The target is a SnoaL-like domain-containing protein from Actinomycetes.

Target sequence: MVGFAGLWSRDGIIEFPFATANYPQRVEGRDAIENYLCDYPDLADVQTINDQTVHNTTDPDVVVVEFEVAGVVVRTGRPYQMRYIAVVTARDSEITRYRDYWSPQAAAEAFGGLEEFSAALISGESNA
Starting design, a minibinder: GSSKEFEKDAKRLIKLVKKLGPEQIAAFVNYVKFLRPEDIIEFVQEVLEEYDKKKYKNEEEKAKALIKIVKKVVKKLKKQ

Predicted structure:
């Protein structure tokens, strides 16, 4: 898993602005990001990434990315399809902030309900 | 060993990506953040192998080629 968390600055973050209260709101620091990325495939097996569209902003360091993800929820085998918006800040050639916007309703439906979704994420990522 | 070779190749790929602008860095991270750990070694090796097959006239051509190769390799690995 070495390498891709290296795209973030040392104190870089991932945020989940639309997450429900039982979901982590952020992952702080390169080491925590590496663990998050390493553990994510145990929750959802992403098979395709489609329709990636990058929008520039008036801040040259900030871009907005729209994309679609399709795959399978690992625990249940249920189909998983979601659209995302990522607001990505990159300064000095490193990502300082990645804001991961997704529908909590769509995520809950993919996992079989809000309680199942919250339980899977807490056991995998959010107990700090 | 092979662990050191992977770390060297991964560092090289990250350096190539960091030469890109925010647009391409964001696209790259979205292609790779969903890769399984067991696919990462092959991903790095295949991307660099394909990238090194050609010579590029300028930085724009390098950036286009790199992102195109990344997309292709990710699609291949997700079909396995």
């Amino acid at each position: 898993m070495v390498g891709f968390a290296g795209l973030w600055s040392r104190d870089g973050i991932i945020e989940f602005p639309f997450a429900t209260a039982n979901y982590p709101q952020r992952v702080e620091g390169r080491d925590a990001i590496e663990n998050y990325l390493c553990d994510y495939p145990d929750l959802a097996d992403v098979q395709t990434i489609n329709d990636q569209t990058v929008h520039n902003t008036t801040d040259p360091d900030v871009v907005v990315v729209e994309f679609e993800v399709a795959g399978v929820v690992v625990r249940t085998g249920r189909p998983y399809q979601m659209r995302y918006i990522a607001v990505v800040t990159a300064r000095d050639s490193e990502i300082t902030r990645y804001r991961d916007y997704w529908s909590p309703q769509a995520a809950a439906e993919a996992f079989g309900g809000l309680e199942e979704f919250s339980a899977a994420l807490i056991s995998g990522e959010s107990n700090a | 060993g092979s662990s050191k070779e992977f770390e060297k190749d991964a560092k090289r790929l990250i350096k190539l990506v960091k030469k890109l602008g925010p647009e391409q860095i964001a696209a790259f991270v979205n292609y790779v953040k969903f890769l399984r750990p067991e696919d990462i070694i092959e991903f790095v090796q295949e991307v660099l192998e394909e990238y090194d097959k050609k010579k590029y006239k300028n930085e724009e051509e390098k950036a286009k080629a790199l992102i195109k190769i990344v997309k292709k390799v990710v699609k291949k690995l997700k079909k396995q």

Structures and effects alike are computed: a model's score of the predicted interface, not a laboratory assay, decides how each mutation is labelled, and whether any of these designs binds is unknown.

The first step tests K18L/L35P on the starting design. The pair is far inferior by the score, and the starting design remains the running best. K18 sits in the loop after the binder's first helix, where its side chain hydrogen-bonds to the backbone of target G6 and forms a salt bridge with target E94, while its own backbone hydrogen-bonds to S93. L35, in the loop after helix 2, only grazes F4 and P41. The variant has no reliably predicted interface to compare. Leucine cannot pair with the charge of E94, which may contribute, but the step does not separate the two mutations.

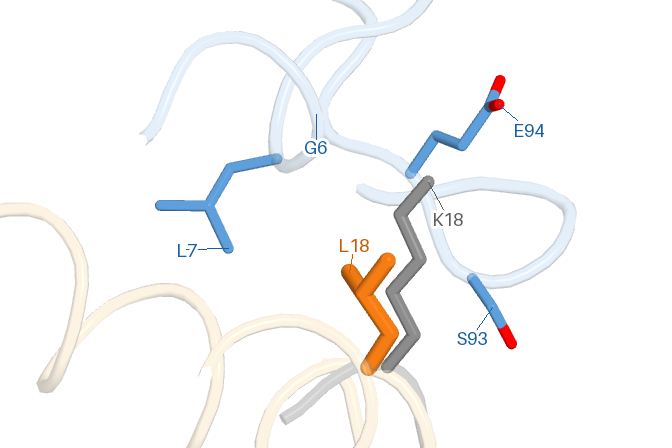
Close-up of K18L, with the old side chain in gray, the new one in orange and target residues G6, L7, S93 and E94 in blue. Each close-up shows one of several predicted models, with close polar atoms joined by dashes; some don't hold up in repeat predictions, and the text doesn't count them.

The second step combines P22G/A27V/Y31I, all on helix 2. The predicted effect is neutral, and nothing is carried forward. P22 rests against target A90, and glycine keeps only a trace of that contact. V27 retains the backbone hydrogen bond that A27 makes to Q52. Y31 lies against I49; isoleucine touches I49 and Q52 only lightly. Elsewhere, binder F6 gains a contact with V2. Isoleucine is still hydrophobic, which may be why the loss of the tyrosine ring costs little here.

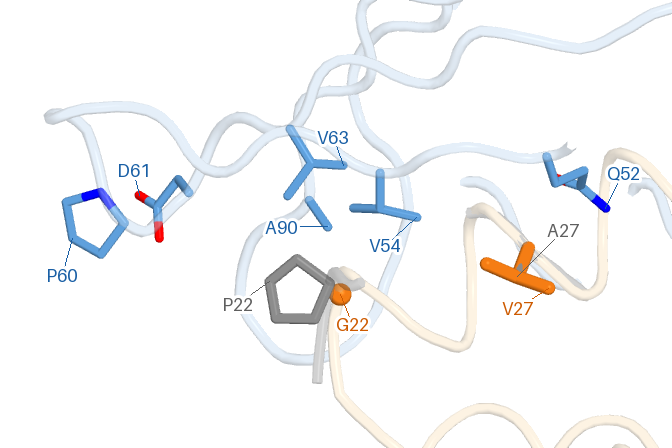
Close-up of P22G and A27V, with target residues Q52, V54, P60, D61, V63 and A90.

Next comes L13I/E23V, on helices 1 and 2. It too is predicted to be neutral, so the running best stands. L13 has only a slight contact with target F4, and I13 has no lasting one. At position 23, glutamate already lies against V54 through the carbon part of its side chain, and valine keeps that contact. P37 of the binder loses its contact with M1. A hydrophobic residue is a natural neighbor for V54, yet the exchange brings no predicted gain.

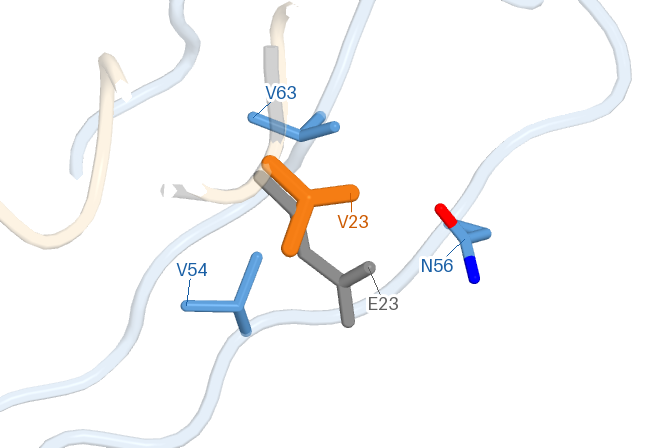
Close-up of E23V, with target residues V54, N56 and V63.

E23R revisits the same helix 2 position alone. By the score it is neither superior nor inferior, and E23 stays. Arginine keeps the contact with V54 and adds hydrogen bonds to the backbone of V54 and to N56, against which it also rests. Binder Y31 gains a contact with Q52. The contacts do not explain why this richer set brings no predicted improvement.

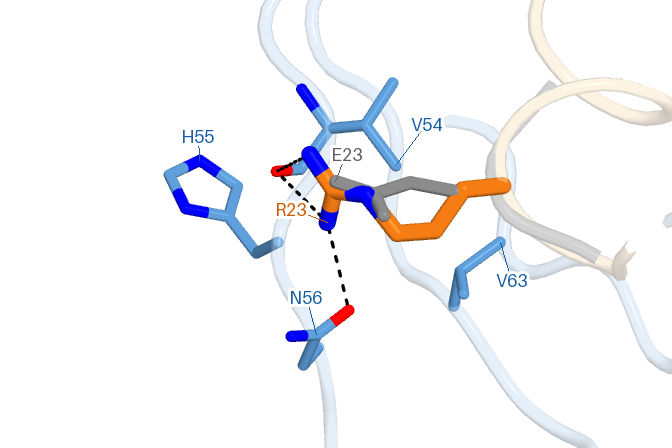
Close-up of E23R, with target residues V54, H55, N56 and V63.

The following step is R36L, a single mutation in the loop between helices 2 and 3. It is predicted to be strongly deleterious and is dropped. In the running best, R36 lies against target P41 and forms a salt bridge with D45. With leucine, the interface is no longer predicted with confidence, so there are no new contacts to read. A plausible reason is that a nonpolar side chain is poorly suited to a site beside the acidic D45.

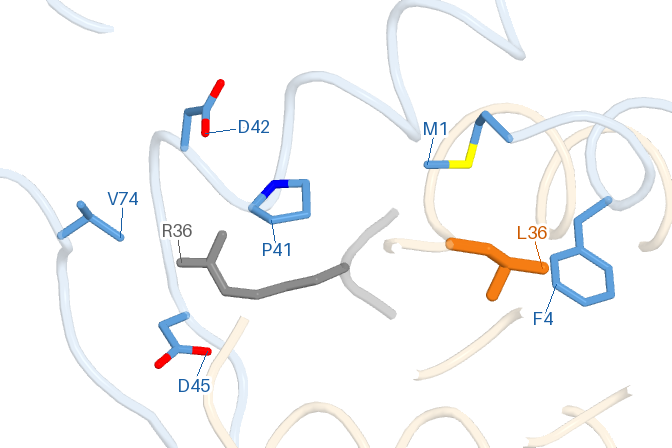
Close-up of R36L, with the variant laid onto the earlier design's pose and target residues M1, F4, P41, D42, D45 and V74.

K18L/A27V/F34H is tried next. The predicted effect is strongly negative, and the running best is unchanged. K18 again gives up its salt bridge with E94 and its hydrogen bond to the backbone of G6. F34, near the end of helix 2, is buried among target residues Y40, V46, I49, F67 and V69. Histidine is also aromatic but more polar, so it may suit that largely hydrophobic pocket less well. No confident interface is predicted for the variant, and the three mutations cannot be ranked by blame, though A27V also appeared in the neutral second step.

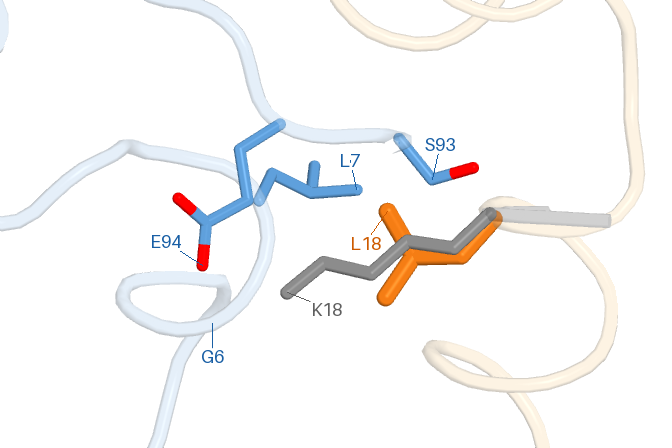
Close-up of K18L, with target residues G6, L7, S93 and E94.

A26M/V44S pairs a helix 2 mutation with one on helix 3. It is inferior by the score and is not kept. A26 contacts only V88 of the target, whereas M26 reaches V63, V65, V88 and I95. V44 and S44 both touch F4 only lightly. R36 gains a salt bridge with D42, but P22 loses A90, and V29 and N30 both lose their packing against Y98. The larger methionine may disturb its neighbors on helix 2, although V44S could also contribute.

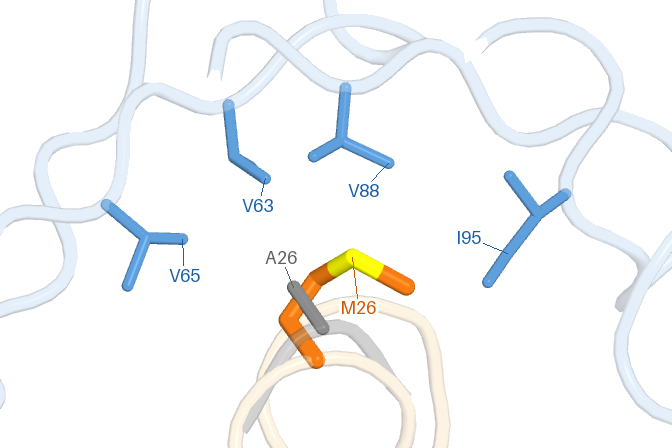
Close-up of A26M, with target residues V63, V65, V88 and I95.

At the same helix 2 position, A26S is then tested alone. This one is predicted to be neutral, and alanine remains. Serine keeps the contact with V88. Around it, F6 gains G3, V32 gains M1 and K33 gains L37, while A27 loses its backbone hydrogen bond to Q52 and V29 loses L7 and W8. Serine is nearly as small as alanine, which fits the lack of any clear effect.

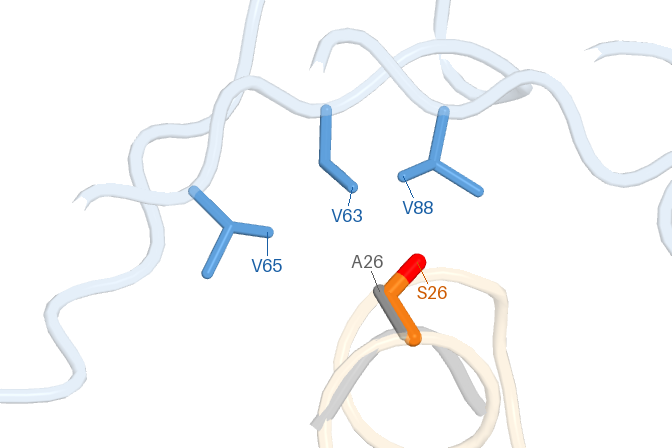
Close-up of A26S, with target residues V63, V65 and V88.

I40A trims a side chain on helix 3. It is superior by the score and becomes the new running best. I40 lies against target M1 and F4; alanine keeps M1 and gives up F4, which binder V44 now contacts instead. The smaller side chain may leave room for this rearrangement. Since the mutation stands alone, the predicted gain belongs to it.

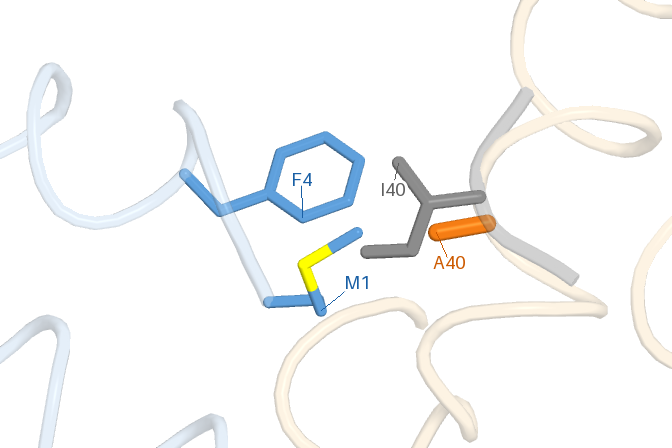
Close-up of I40A, with target residues M1 and F4.

Built on that design, N30G/L35N/P37I changes helix 2, the loop after it and the start of helix 3. The combination is predicted to be strongly deleterious, and the I40A design stays in place. N30 hydrogen-bonds to target Q52 and Y98 and rests against F67 and Y98; G30 keeps only a faint contact with Q52. N35 gains packing against P41 and D45 and a hydrogen bond to D45, while I37 exchanges M1 for V2. The whole pose shifts, V29 loses L7 and I95, and K33 loses its hydrogen bond to Y98. Glycine has no side chain to replace the asparagine's hydrogen bonds, a likely but unisolated part of the loss.

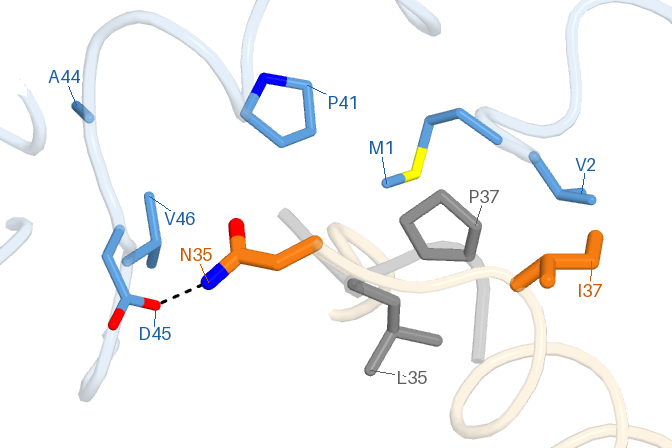
Close-up of L35N and P37I, with the old binder laid onto the new pose and target residues M1, V2, P41, A44, D45 and V46.

F6M/K18M alters helix 1 and the loop that follows it. The pair is predicted to be deleterious and is set aside. F6 lies against M1 and V2, and M6 finds no steady partner. M18 keeps the backbone hydrogen bond to S93 and its contacts with S93 and E94, but it loses L7, the hydrogen bond to the backbone of G6 and the salt bridge with E94. Methionine carries no charge to answer E94, though the weakened contact at position 6 may matter as well.

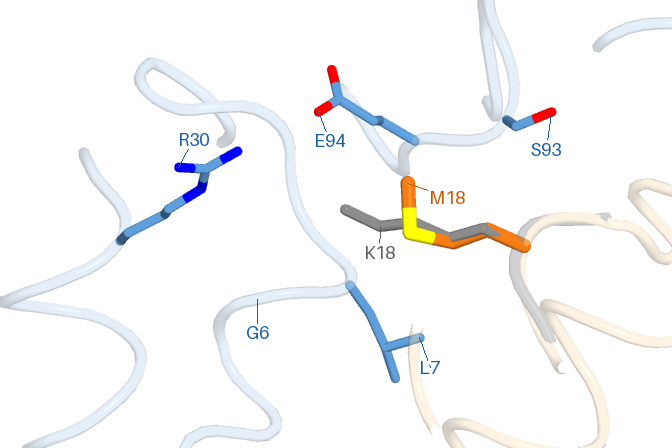
Close-up of K18M, with target residues G6, L7, R30, S93 and E94.

The next pair, I14L/V32I, exchanges hydrophobic residues of similar character on helices 1 and 2. Even so, it is inferior by the score, and both original residues stay. L14 keeps F4 and L7 but loses G6, while I32 keeps the F4 contact of V32. K18 loses its packing against L7 and S93, and A27 loses its backbone hydrogen bond to Q52. The contacts record these losses without showing which mutation causes them.

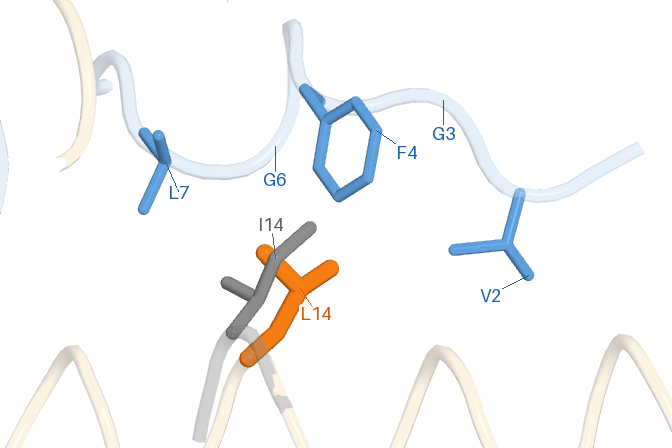
Close-up of I14L, with target residues V2, G3, F4, G6 and L7.

R36N returns to the loop between helices 2 and 3. The predicted effect is neutral, so R36 is retained. Asparagine still rests against P41 but lacks the salt bridge with D45. That loss alone therefore seems tolerable in the prediction. Asparagine is uncharged like leucine but polar, which may be why it is accepted beside D45 where leucine was not.

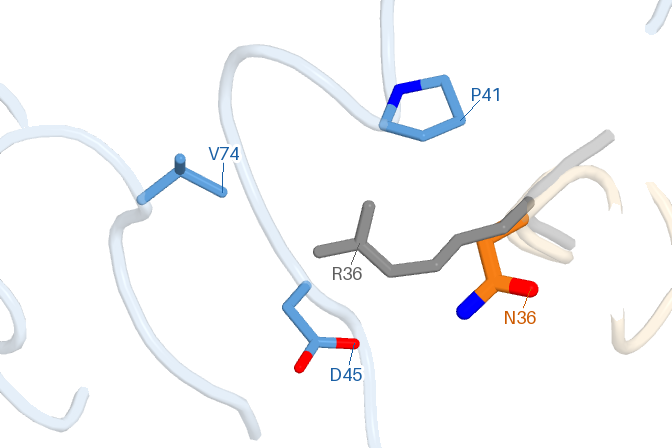
Close-up of R36N, with target residues P41, D45 and V74.

Y31S, a lone mutation on helix 2, is predicted to be deleterious and is rejected. The tyrosine's packing against I49 shrinks to light contact with I49 and Q52. A27 loses its backbone hydrogen bond to Q52, and K78 on helix 4 loses both its hydrogen bond to the backbone of V46 and its contact with Q47. Serine is small and polar, so it probably covers hydrophobic I49 poorly.

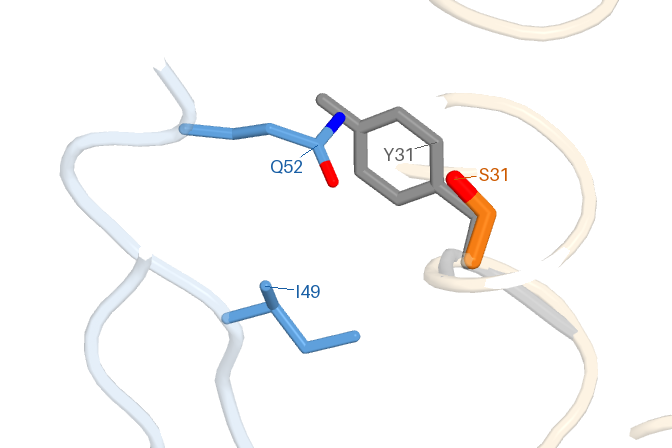
Close-up of Y31S, with target residues I49 and Q52.

E23Q/A27I places two mutations on the same face of helix 2. Together they are predicted to be beneficial, and both are carried into the new running best. Q23 keeps V54, adds V63 and hydrogen-bonds to N56. I27 preserves the backbone hydrogen bond to Q52 and gains packing against V54, while N30 gains a contact with Q52. The longer hydrophobic side chain at position 27 suits V54, but no step separates its contribution from that of Q23.

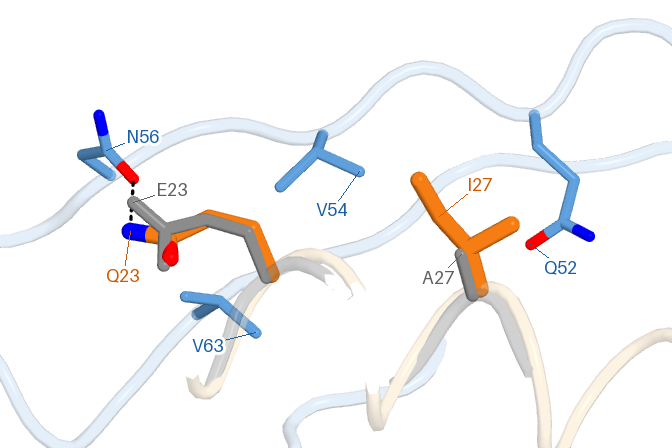
Close-up of E23Q and A27I, with target residues Q52, V54, N56 and V63.

On this improved background, F6D/K18D/V32I is tested. It is far inferior by the score, and none of the three is adopted. D6 keeps only a slight contact with V2. D18 retains its backbone hydrogen bond and packing at S93 but loses its side chain's partners, G6 and E94. I32 adds L7 to F4, K33 gains L37 and A40 gains F4; in exchange, F28 loses F4, N30 loses Q52 and K33 loses its hydrogen bond to Y98. Placing a negative charge near E94 is probably unfavorable, though the combined step cannot prove that this is decisive.

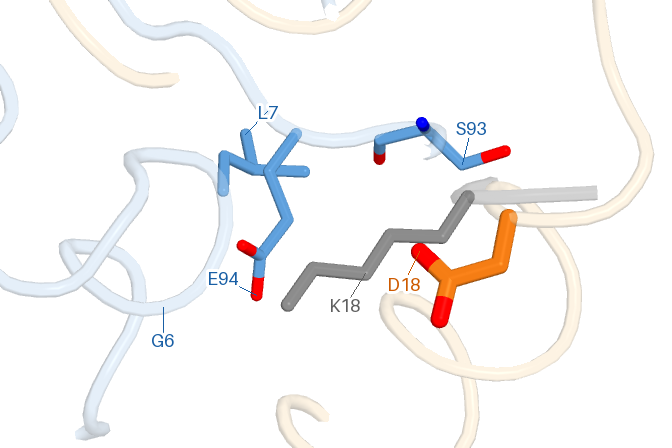
Close-up of K18D, with target residues G6, L7, S93 and E94.

A10G concerns a helix 1 residue with no steady contact to the target. It is predicted to be neutral, and alanine is kept. Glycine makes no steady contact either; the only listed change is that I14 loses F4. A position this far from the target can plausibly change without much predicted effect on the interface.

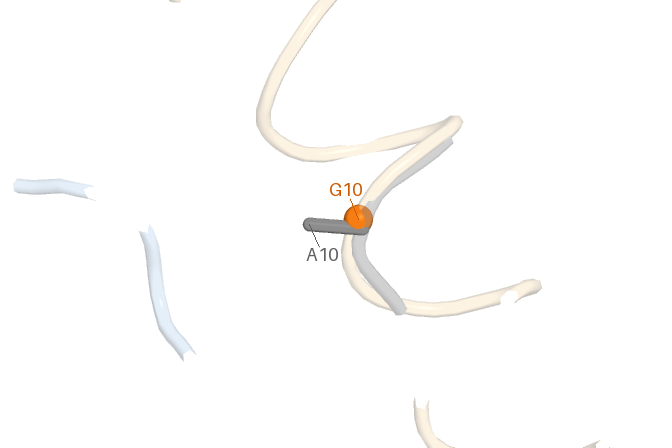
Close-up of A10G, where no target residue is close enough to be drawn.

I14T/R36S/V74F touches helix 1, the loop after helix 2 and helix 4. The combination is superior by the score and replaces the running best. T14 gives up the packing of I14 for light contact with G6 and E94. S36 loses P41 and the salt bridge with D45, and instead lightly touches M1, V2, G3 and F4. F74 turns a marginal contact with I49 into packing against V46 and Q47. The pose shifts: F6 exchanges V2 for F4, R30 and E34, while K18 loses L7 and its hydrogen bond to the backbone of G6. The large aromatic ring at position 74 may help, but the gain belongs to the three mutations jointly.

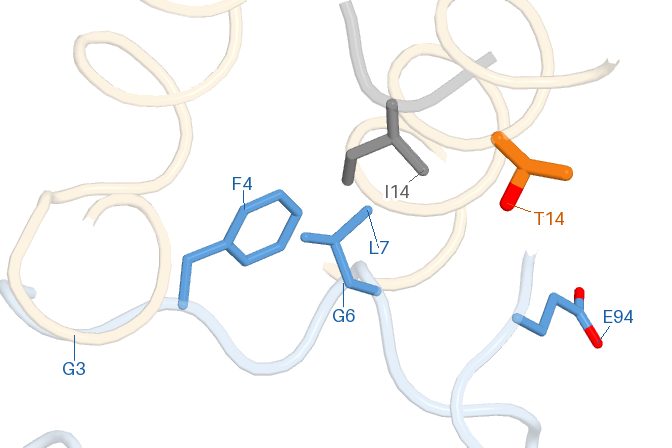
Close-up of I14T, with target residues G3, F4, G6, L7 and E94.

The last running best, now the overall best, carries I40A, E23Q/A27I and I14T/R36S/V74F. It is predicted to be far superior to the starting design, with a confidently predicted interface.

Final design: GSSKEFEKDAKRLTKLVKKLGPQQIAIFVNYVKFLSPEDAIEFVQEVLEEYDKKKYKNEEEKAKALIKIVKKVFKKLKKQ

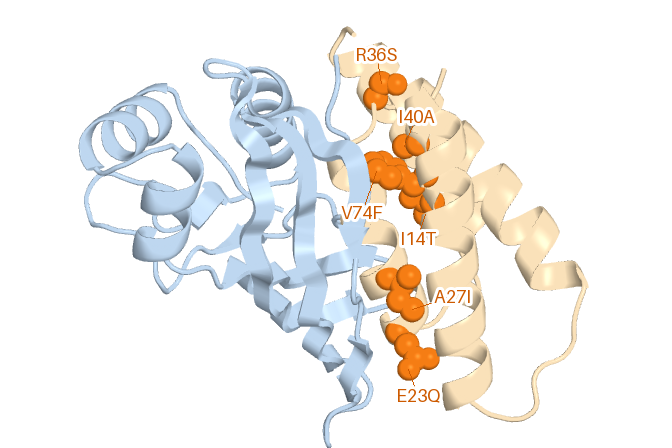
The whole final complex, with the target in pale blue, the binder in pale orange and the side chains that differ from the start as orange spheres.

What this target wants, as far as the predictions go, is a mostly hydrophobic helix 2 with a few well-placed polar groups. F34 fills the pocket formed by Y40, V46, I49 and V69, where a large aromatic side chain fits; histidine was tried only within a failing combination. Position 31 favors a side chain with enough bulk to cover I49: serine is predicted to be deleterious, while isoleucine passes within a neutral trio. V29 lies among L7, W8, I95 and Y98 and was never varied. N30 supplies a hydrogen bond to Y98, and glycine there appears only in a strongly deleterious trio.

Position 26, against V88, favors a small residue: serine is neutral, and methionine is doubtful because V44S came with it. Position 23 tolerates varied side chains near V54 and N56, and position 27 accepts valine or isoleucine. Q23 and I27 are favored as a pair.

In the loops, lysine at position 18 remains the cautious choice near S93 and E94. Leucine, methionine and aspartate all appear in failing combinations, never alone, and the final design keeps only the backbone hydrogen bond to S93. Position 36 favors a polar residue: asparagine is neutral and serine belongs to a beneficial trio, but leucine is strongly deleterious.

Elsewhere, alanine at position 40 is clearly favored over isoleucine near M1 and F4. F74 adds aromatic packing at V46 and Q47, and T14 is accepted, though both were tested only together with S36. F6 contacts F4, R30 and E34 in the final pose; replacing it with methionine or aspartate coincides with losses, but always alongside changes at K18. The predictions advise against a greasy side chain at position 36 and a small polar one at position 31, and they suggest caution about removing the positive charge at position 18.